Mutations in a nanobody designed against an archaeal methylmalonyl-CoA mutase

The target is methylmalonyl-CoA mutase from an Archaeoglobales archaeon, possibly a single domain of it: MKKKKIKVVIAIPGLDSHWRGAMVVVKQLQKRGMEVVYLGNRFPEEIVNACIEEDPDVLGLSFHSDSYRRLMPEIIRGIKDNNLSPVIVVGGSIPRRDYSLLKEIGVHEVFGPGTAFENISRRIIELLEL

The starting nanobody, numbered sequentially along its chain, is: EVQLVESGGGLVQAGDSLRLSCTASGRTINPLVTAWFRQAPGKEREFVSVILWVRGKTDYADSVRGRFSISADSAKNTVYLQMNSLKPEDTAVYYCAVLLNPPGRNVRYAEDYDHWGQGTQVTVSS

Co-folded model of the target and the binder:
Amino acid sequence: MKKKKIKVVIAIPGLDSHWRGAMVVVKQLQKRGMEVVYLGNRFPEEIVNACIEEDPDVLGLSFHSDSYRRLMPEIIRGIKDNNLSPVIVVGGSIPRRDYSLLKEIGVHEVFGPGTAFENISRRIIELLEL
Amino acid sequence: EVQLVESGGGLVQAGDSLRLSCTASGRTINPLVTAWFRQAPGKEREFVSVILWVRGKTDYADSVRGRFSISADSAKNTVYLQMNSLKPEDTAVYYCAVLLNPPGRNVRYAEDYDHWGQGTQVTVSS
Repeated sequence: MKKKKIKVVIAIPGLDSHWRGAMVVVKQLQKRGMEVVYLGNRFPEEIVNACIEEDPDVLGLSFHSDSYRRLMPEIIRGIKDNNLSPVIVVGGSIPRRDYSLLKEIGVHEVFGPGTAFENISRRIIELLEL
Repeated sequence: EVQLVESGGGLVQAGDSLRLSCTASGRTINPLVTAWFRQAPGKEREFVSVILWVRGKTDYADSVRGRFSISADSAKNTVYLQMNSLKPEDTAVYYCAVLLNPPGRNVRYAEDYDHWGQGTQVTVSS
């Protein structure tokens, strides 16, 4: 019998103070039966270390600045170098012009502002199934 | 640019085994799904096997189930296809393909895949 419960690590990379939207997502995913490890603000190395410890199915990252350009490559490289392959989703204040860039470097989905929580959880489940 | 390179093909006898490798090179890629397809002369490209990277969930075409095994190594950006109990009917060019951002649809459809390797020939003689 394979693991049934989806495990999610959620972080706000760097020193971003916009944690409240991330906490709403955490609570909604928990309501749907997911195991959620919320890290709050963490630097890339700390996020990678948490993923090593937790071996999550999903890594969710919330950005409210343009720091994703610098931080995402670091995080993804660290994840892959440690033989991890979670689904990587990002949300927050990301201009549409950067969606394709993020997907090109290894992000599997970008959630725009105003995405309903039902759609976030549904998309996460879709990305975990064949 | 993403490049996929298959290796490990060759000429073998019926009943033998081969292990194919599909290695992604170039810039950072993080595929969600990697699959093997094959194409025999005069036939359409057909699904062989698929792996979902995040959980290692796999699926196989009925014609190879129980004989072939797919696996992945994230640090090497490599997917393997272990092919046991090979039959002449397995003779084909084998291709790997990746989905970077899947549409949430059937992973057995070749048309849905984003990038393809150039293929490696497997020939199984009786």

All structures and changes in binding described here come from computational prediction, not measurement.

The first variant combines the nanobody mutations Asn30→Gly, Leu100→Tyr, Pro102→Met and Pro103→Gly, and is predicted to be severely damaging. In the starting design, Asn30 in CDR1 hydrogen-bonds to the backbone of target Gly106 and, through its own backbone, to target His108. In CDR3, Pro102 rests on target Leu127, Pro103 grazes target Arg123, and Leu100 has no stable partner. The variant cannot be placed reliably on the target. Adding glycines and removing prolines may loosen both loops, but no single mutation can be blamed.

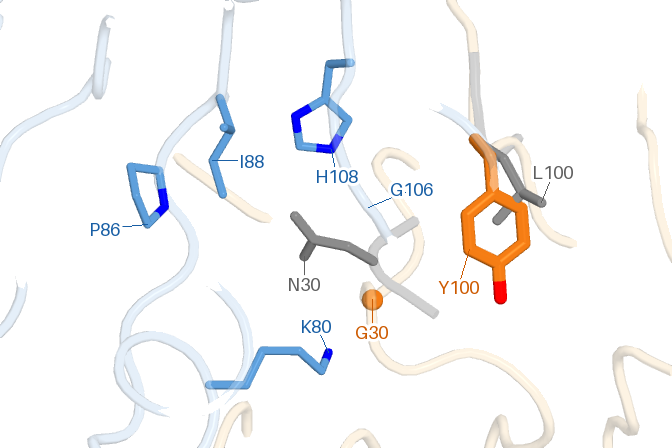
Asn30→Gly and Leu100→Tyr with target Lys80, Gly106 and His108, showing old side chains in gray, new ones in orange and target residues in blue. Each close-up shows one of several predicted models, with close polar atoms joined by dashes; the description keeps to bonds found in a majority of the models.

Val54→Ala alone is also predicted to be highly damaging. This CDR2 valine sits against target Asp57, Pro86, Val87 and Leu128, and with alanine no dependable complex emerges. The starting design probably relies on the branched side chain to fill this largely nonpolar patch.

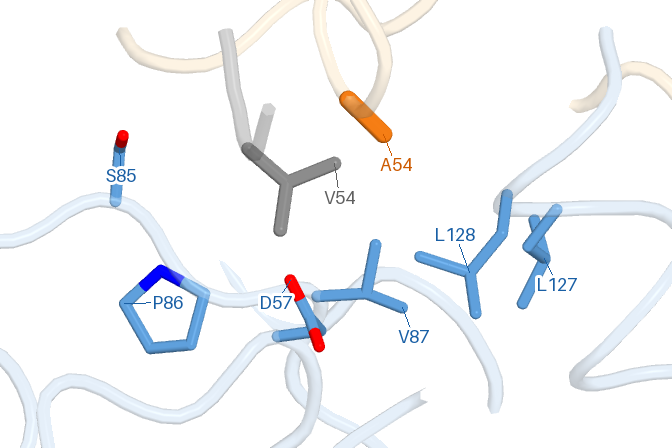
Val54→Ala beside target Asp57, Pro86, Val87 and Leu128.

Together, Asn30→Phe, Pro31→Thr, Trp53→Arg and Asn101→Glu are predicted to do heavy damage. Trp53 in CDR2 lies against target Ser85 and forms a backbone hydrogen bond to it, while Pro31 and Asn101 only brush target His108 and Arg123, respectively. The variant's position is uncertain, so its contacts cannot show whether the ring at position 30, the lost proline or the new charges are responsible.

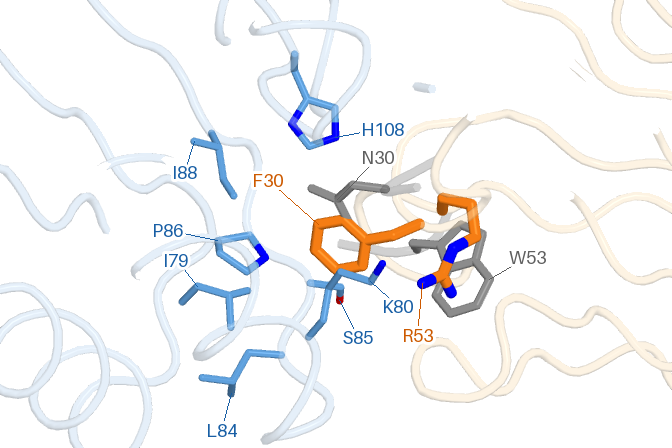
Asn30→Phe and Trp53→Arg near target Lys80, Ser85 and His108.

Pro102→Ala is predicted to be strongly advantageous, and the variant becomes the best design so far. Alanine gives up the proline's contact with target Leu127 and only skims target Arg123. However, the neighboring Pro103 now meets target Leu127, and Asn101 gains contact with target His108. Removing one of two consecutive prolines plausibly lets CDR3 settle more comfortably against the target.

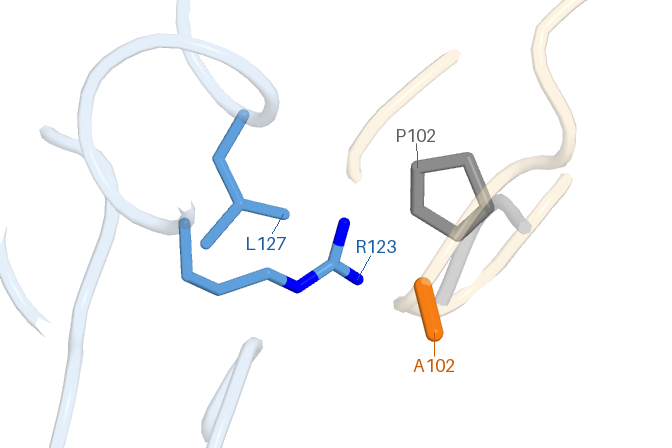
Pro102→Ala with target Arg123 and Leu127.

With Ala102 carried forward, the combination of Asn30→His, Val54→Trp, Arg55→Glu and Pro103→Asp is predicted to be very damaging. Arg55 in CDR2 forms salt bridges with target Asp55 and Asp57, so glutamate would be expected to turn attraction into repulsion. Tryptophan may also overfill the valine's site, and aspartate is a poor partner for target Leu127. These remain inferences, since the model finds no convincing arrangement for the variant.

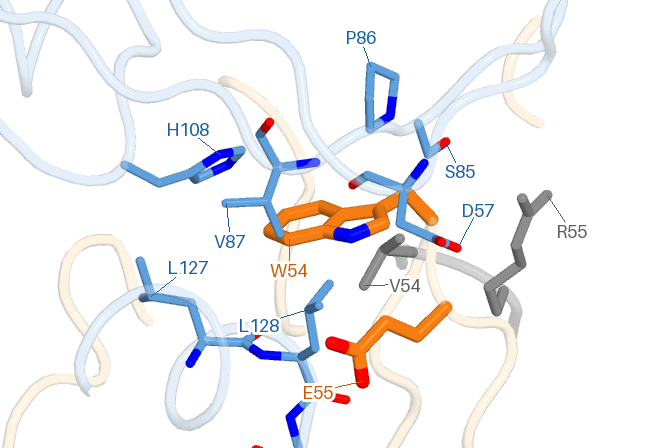
Val54→Trp and Arg55→Glu near target Asp57, Val87, Leu128 and Glu129.

A variant with Val33→Ser, Asn101→Phe, Ala102→Pro and Pro103→Ser is predicted to be severely damaging. Beforehand, Asn101 lies against target Lys103 and His108, Pro103 covers target Leu127, and Val33 in CDR1 hardly reaches target Leu130. Afterward, the interface is undefined. Restoring Pro102 undoes the earlier gain, and changing both its neighbors may disturb the loop further.

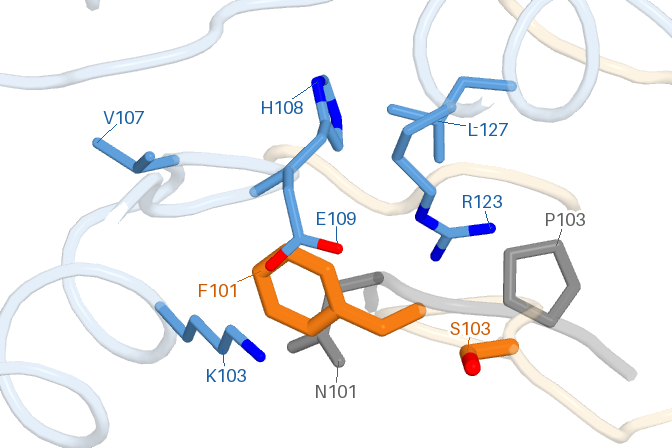
Asn101→Phe and Pro103→Ser with target Lys103, His108 and Leu127.

For Thr28→Ile, Asn30→Ile and Lys57→Thr, the predicted effect is again highly damaging. Thr28 in CDR1 has only a glancing contact with target Glu104, whereas Lys57 in CDR2 leans on target Leu130. Isoleucine cannot reproduce the side-chain hydrogen bond from Asn30 to target Gly106, and threonine may be too short to replace the lysine. No reliable complex is available to separate these possibilities.

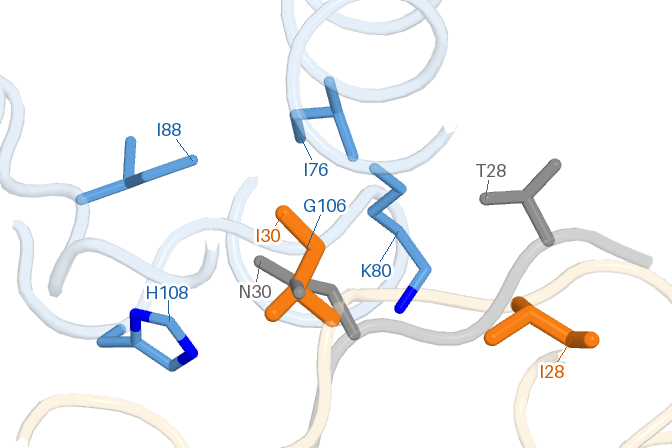
Asn30→Ile and Thr28→Ile near target Ile76, Lys80, Gly106 and His108.

Combining Asn30→Ile and Lys57→Thr with Ala102→Lys is likewise predicted to be very damaging, and leaves the nanobody without a settled position. Ala102 lies at the edge of target Arg123, where lysine could bring like charges together. The two mutations shared with the preceding variant are also candidates, though neither is tested alone.

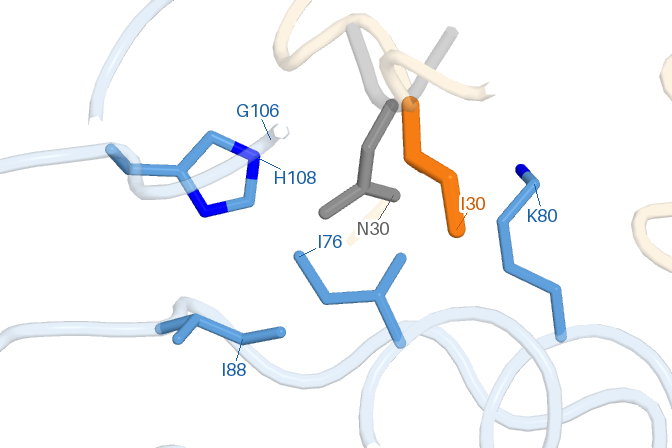
Asn30→Ile with target Ile76, Lys80, Ile88, Gly106 and His108.

The set Asn30→Ile, Val33→Ser, Val54→Ala and Asp112→Gln is predicted to be advantageous, and all four join Ala102 in the best design so far. Ile30 loses the hydrogen bond to target Gly106 but keeps its backbone bond to target His108. Its side chain nestles among target Ile76, Ile79 and Lys80 on a helix and Ser85 and His108 in loops, a partly hydrophobic site that should suit isoleucine. Ala54 touches target Pro86 in place of target Asp57, Val87 and Leu128, while Ser33 and the CDR3 residue Gln112 make no lasting contact.

The surrounding interface shifts too. Leu32 reaches target Val87, Arg55 gains target Ile6 and the backbone of target Lys4, and Ala102 pairs its backbone with that of target His108. Val50 loses target Leu130, and framework Ser74 and Ala75 lose hydrogen bonds to target Leu84 and Lys80. Ile30, Ser33 and Ala54 all appeared in damaging variants, Ala54 on its own, so context appears to matter. Leu32 may now cover some of the surface that the valine vacates.

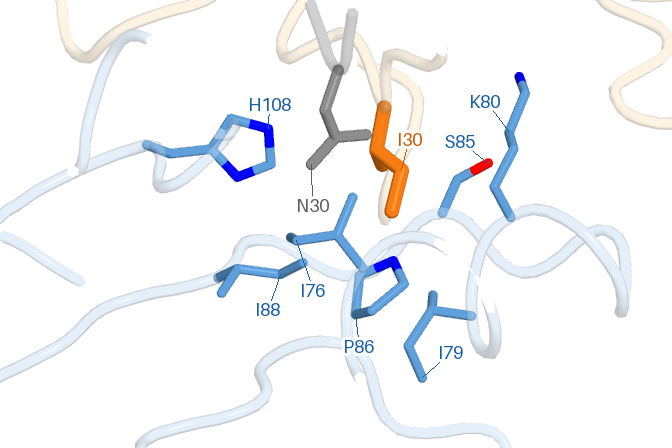
Asn30→Ile among target Ile76, Ile79, Lys80, Ser85 and His108.

On this background, Ile29→Ala, Ile30→Leu, Leu52→Ile and Leu100→Val are predicted to be strongly damaging. Leu30 keeps target Ile79 and Lys80 and the backbone bond to target His108, but no longer reaches target Ile76 or Ser85. Ile52 in CDR2 holds target Leu130 while releasing target Leu128 and Glu129, and position 100 stays marginal. The backbone bond to target Lys80 passes from residue 29 to Thr28, Arg27 loses its bond to target Glu104, and Leu32 leaves target Val87. Although nanobody Val107 picks up target Leu130, these conservative mutations seem to worsen the fit of CDR1 and CDR2, suggesting that shape matters as well as hydrophobicity.

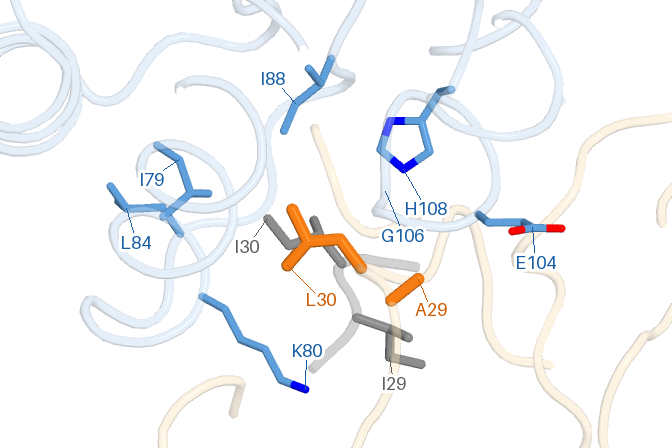
Ile30→Leu and Ile29→Ala with target Ile79, Lys80, Glu104 and His108.

Severe damage is predicted for Lys57→Ala, Ala102→Asp and Pro103→Tyr. In the best design so far, Lys57 forms a salt bridge with target Glu129, Ala102 fits against target Glu109 and Leu127, and the Pro103 backbone bonds to target Arg123. The variant yields no trustworthy complex. Alanine cannot keep the salt bridge, aspartate would face an acidic residue, and tyrosine may crowd the target helix.

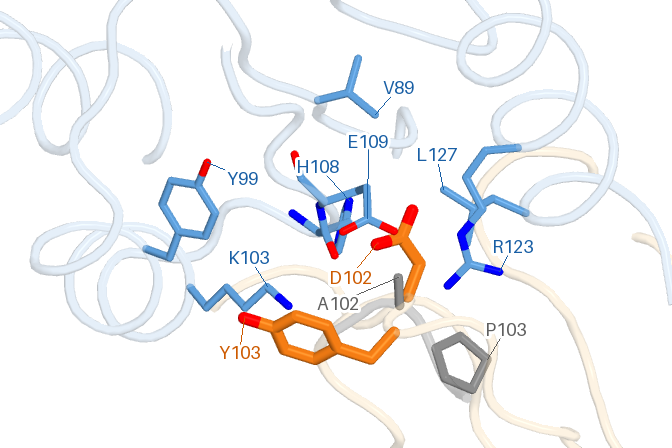
Pro103→Tyr and Ala102→Asp near target His108, Glu109, Arg123 and Leu127.

The CDR3 mutations Gly104→Ser, Arg105→Gly and Asp114→His are predicted to be advantageous and are all carried forward. None of these positions has a persistent target contact before or after. Elsewhere, nanobody Arg108 replaces nanobody Asp59 against target Leu130. An indirect effect on loop shape is possible, but the contacts do not explain the gain.

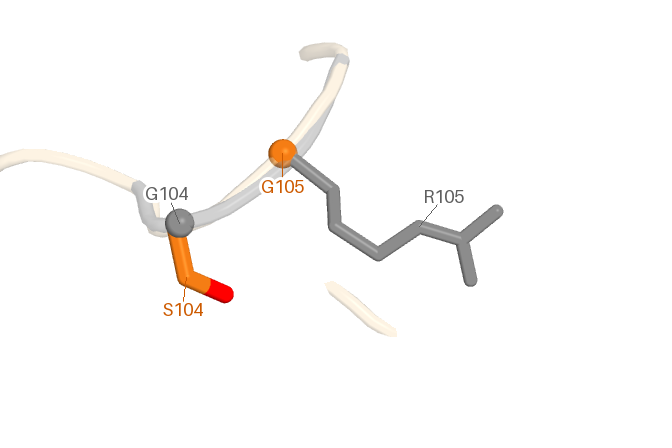
Gly104→Ser and Arg105→Gly, with no target residue near enough to be shown.

By itself, Arg55→Met is predicted to be highly damaging. The arginine forms salt bridges with target Asp57 and Glu129, hydrogen-bonds to the backbone of target Lys4, and lies along target Ile6 and Leu128. With methionine, the nanobody has no well-defined placement. Methionine is long and could supply nonpolar contact, so the missing charge and hydrogen bonding are the likely cause.

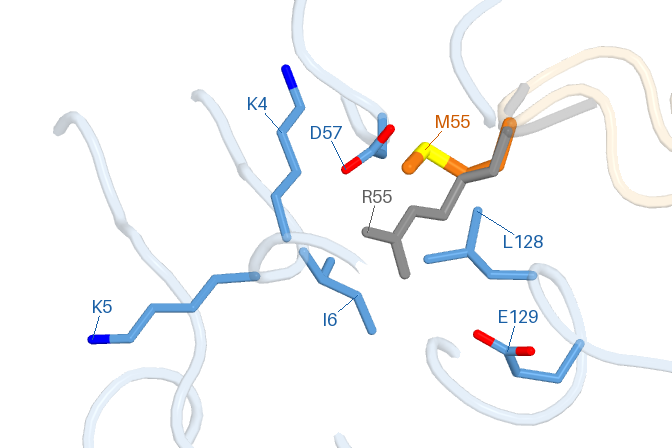
Arg55→Met among target Lys4, Ile6, Asp57, Leu128 and Glu129.

Pro103→Glu is predicted to be damaging, though less severely. The proline's backbone bond to target Arg123 passes to Ala102, and glutamate only grazes target Lys103 and Arg123 without forming a salt bridge. Leu32 and nanobody Val107 gain target Leu127 and Leu130, respectively, but Leu52 loses target Leu128, Lys57 loses target Leu130, and Asn101 loses its bond to the backbone of target Val107. Proline may help by holding the loop in shape.

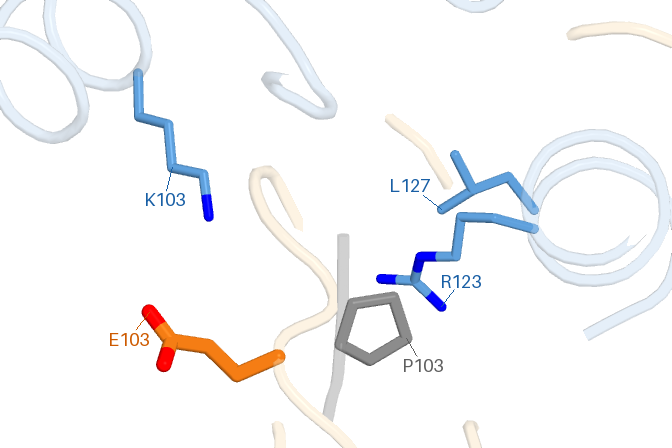
Pro103→Glu beside target Lys103, Arg123 and Leu127.

Arg108→Val is predicted to be tolerated, with essentially no change, and is not carried forward. Valine drops this CDR3 arginine's contact with target Leu130, which suggests that the contact contributes little.

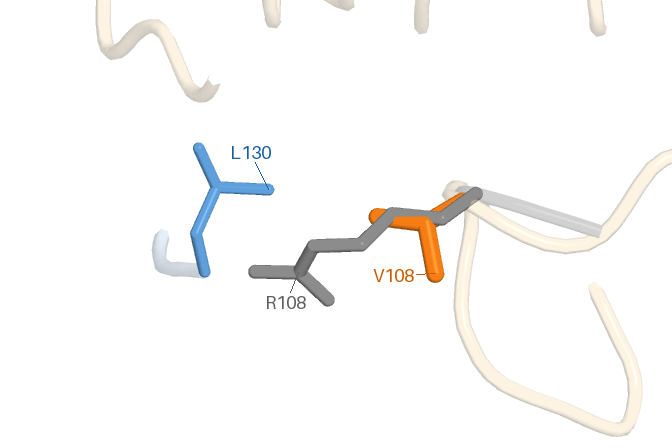
Arg108→Val with target Leu130.

The best design overall carries Asn30→Ile, Val33→Ser, Val54→Ala, Pro102→Ala, Gly104→Ser, Arg105→Gly, Asp112→Gln and Asp114→His. Its interface is modelled with confidence, and it is predicted to be a large improvement on the start: EVQLVESGGGLVQAGDSLRLSCTASGRTIIPLSTAWFRQAPGKEREFVSVILWARGKTDYADSVRGRFSISADSAKNTVYLQMNSLKPEDTAVYYCAVLLNAPSGNVRYAEQYHHWGQGTQVTVSS

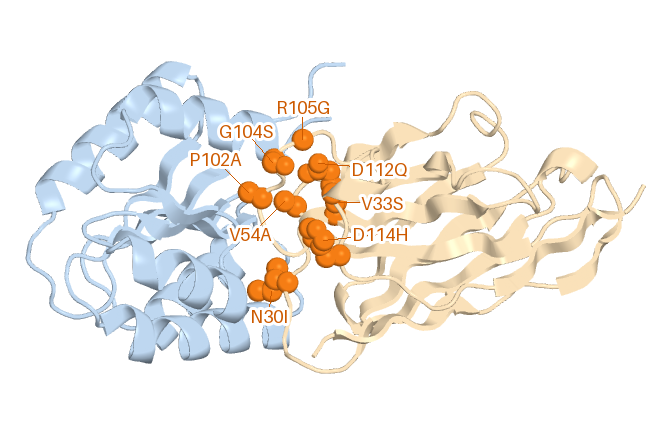
The final complex, with the target in pale blue, the nanobody in pale orange and side chains that differ from the start as orange spheres.

Against this target, the predictions favor a binder that engages through all three loops. In CDR1, they favor isoleucine at position 30 against target Ile76 and Ile79, with Leu32 on target Val87 and backbone bonds to target Lys80 and His108. In CDR2, they favor arginine at position 55, paired with target Asp57 and Glu129 and supported by nonpolar Leu52 and positive Lys57. In CDR3, they favor a small alanine at position 102, whose backbone can pair with target His108, followed by proline at 103. Position 108 appears more permissive.

The predictions disfavor removing the charge at position 55, proline at 102 and glutamate at 103. Less certainly, because the mutations come in groups, they also disfavor charged residues at 102, short side chains at 57, and exchanging isoleucine and leucine at 30 and 52. Ile30 and Ala54 are favored only as part of the combination in which they were kept, and should not be assumed to help separately.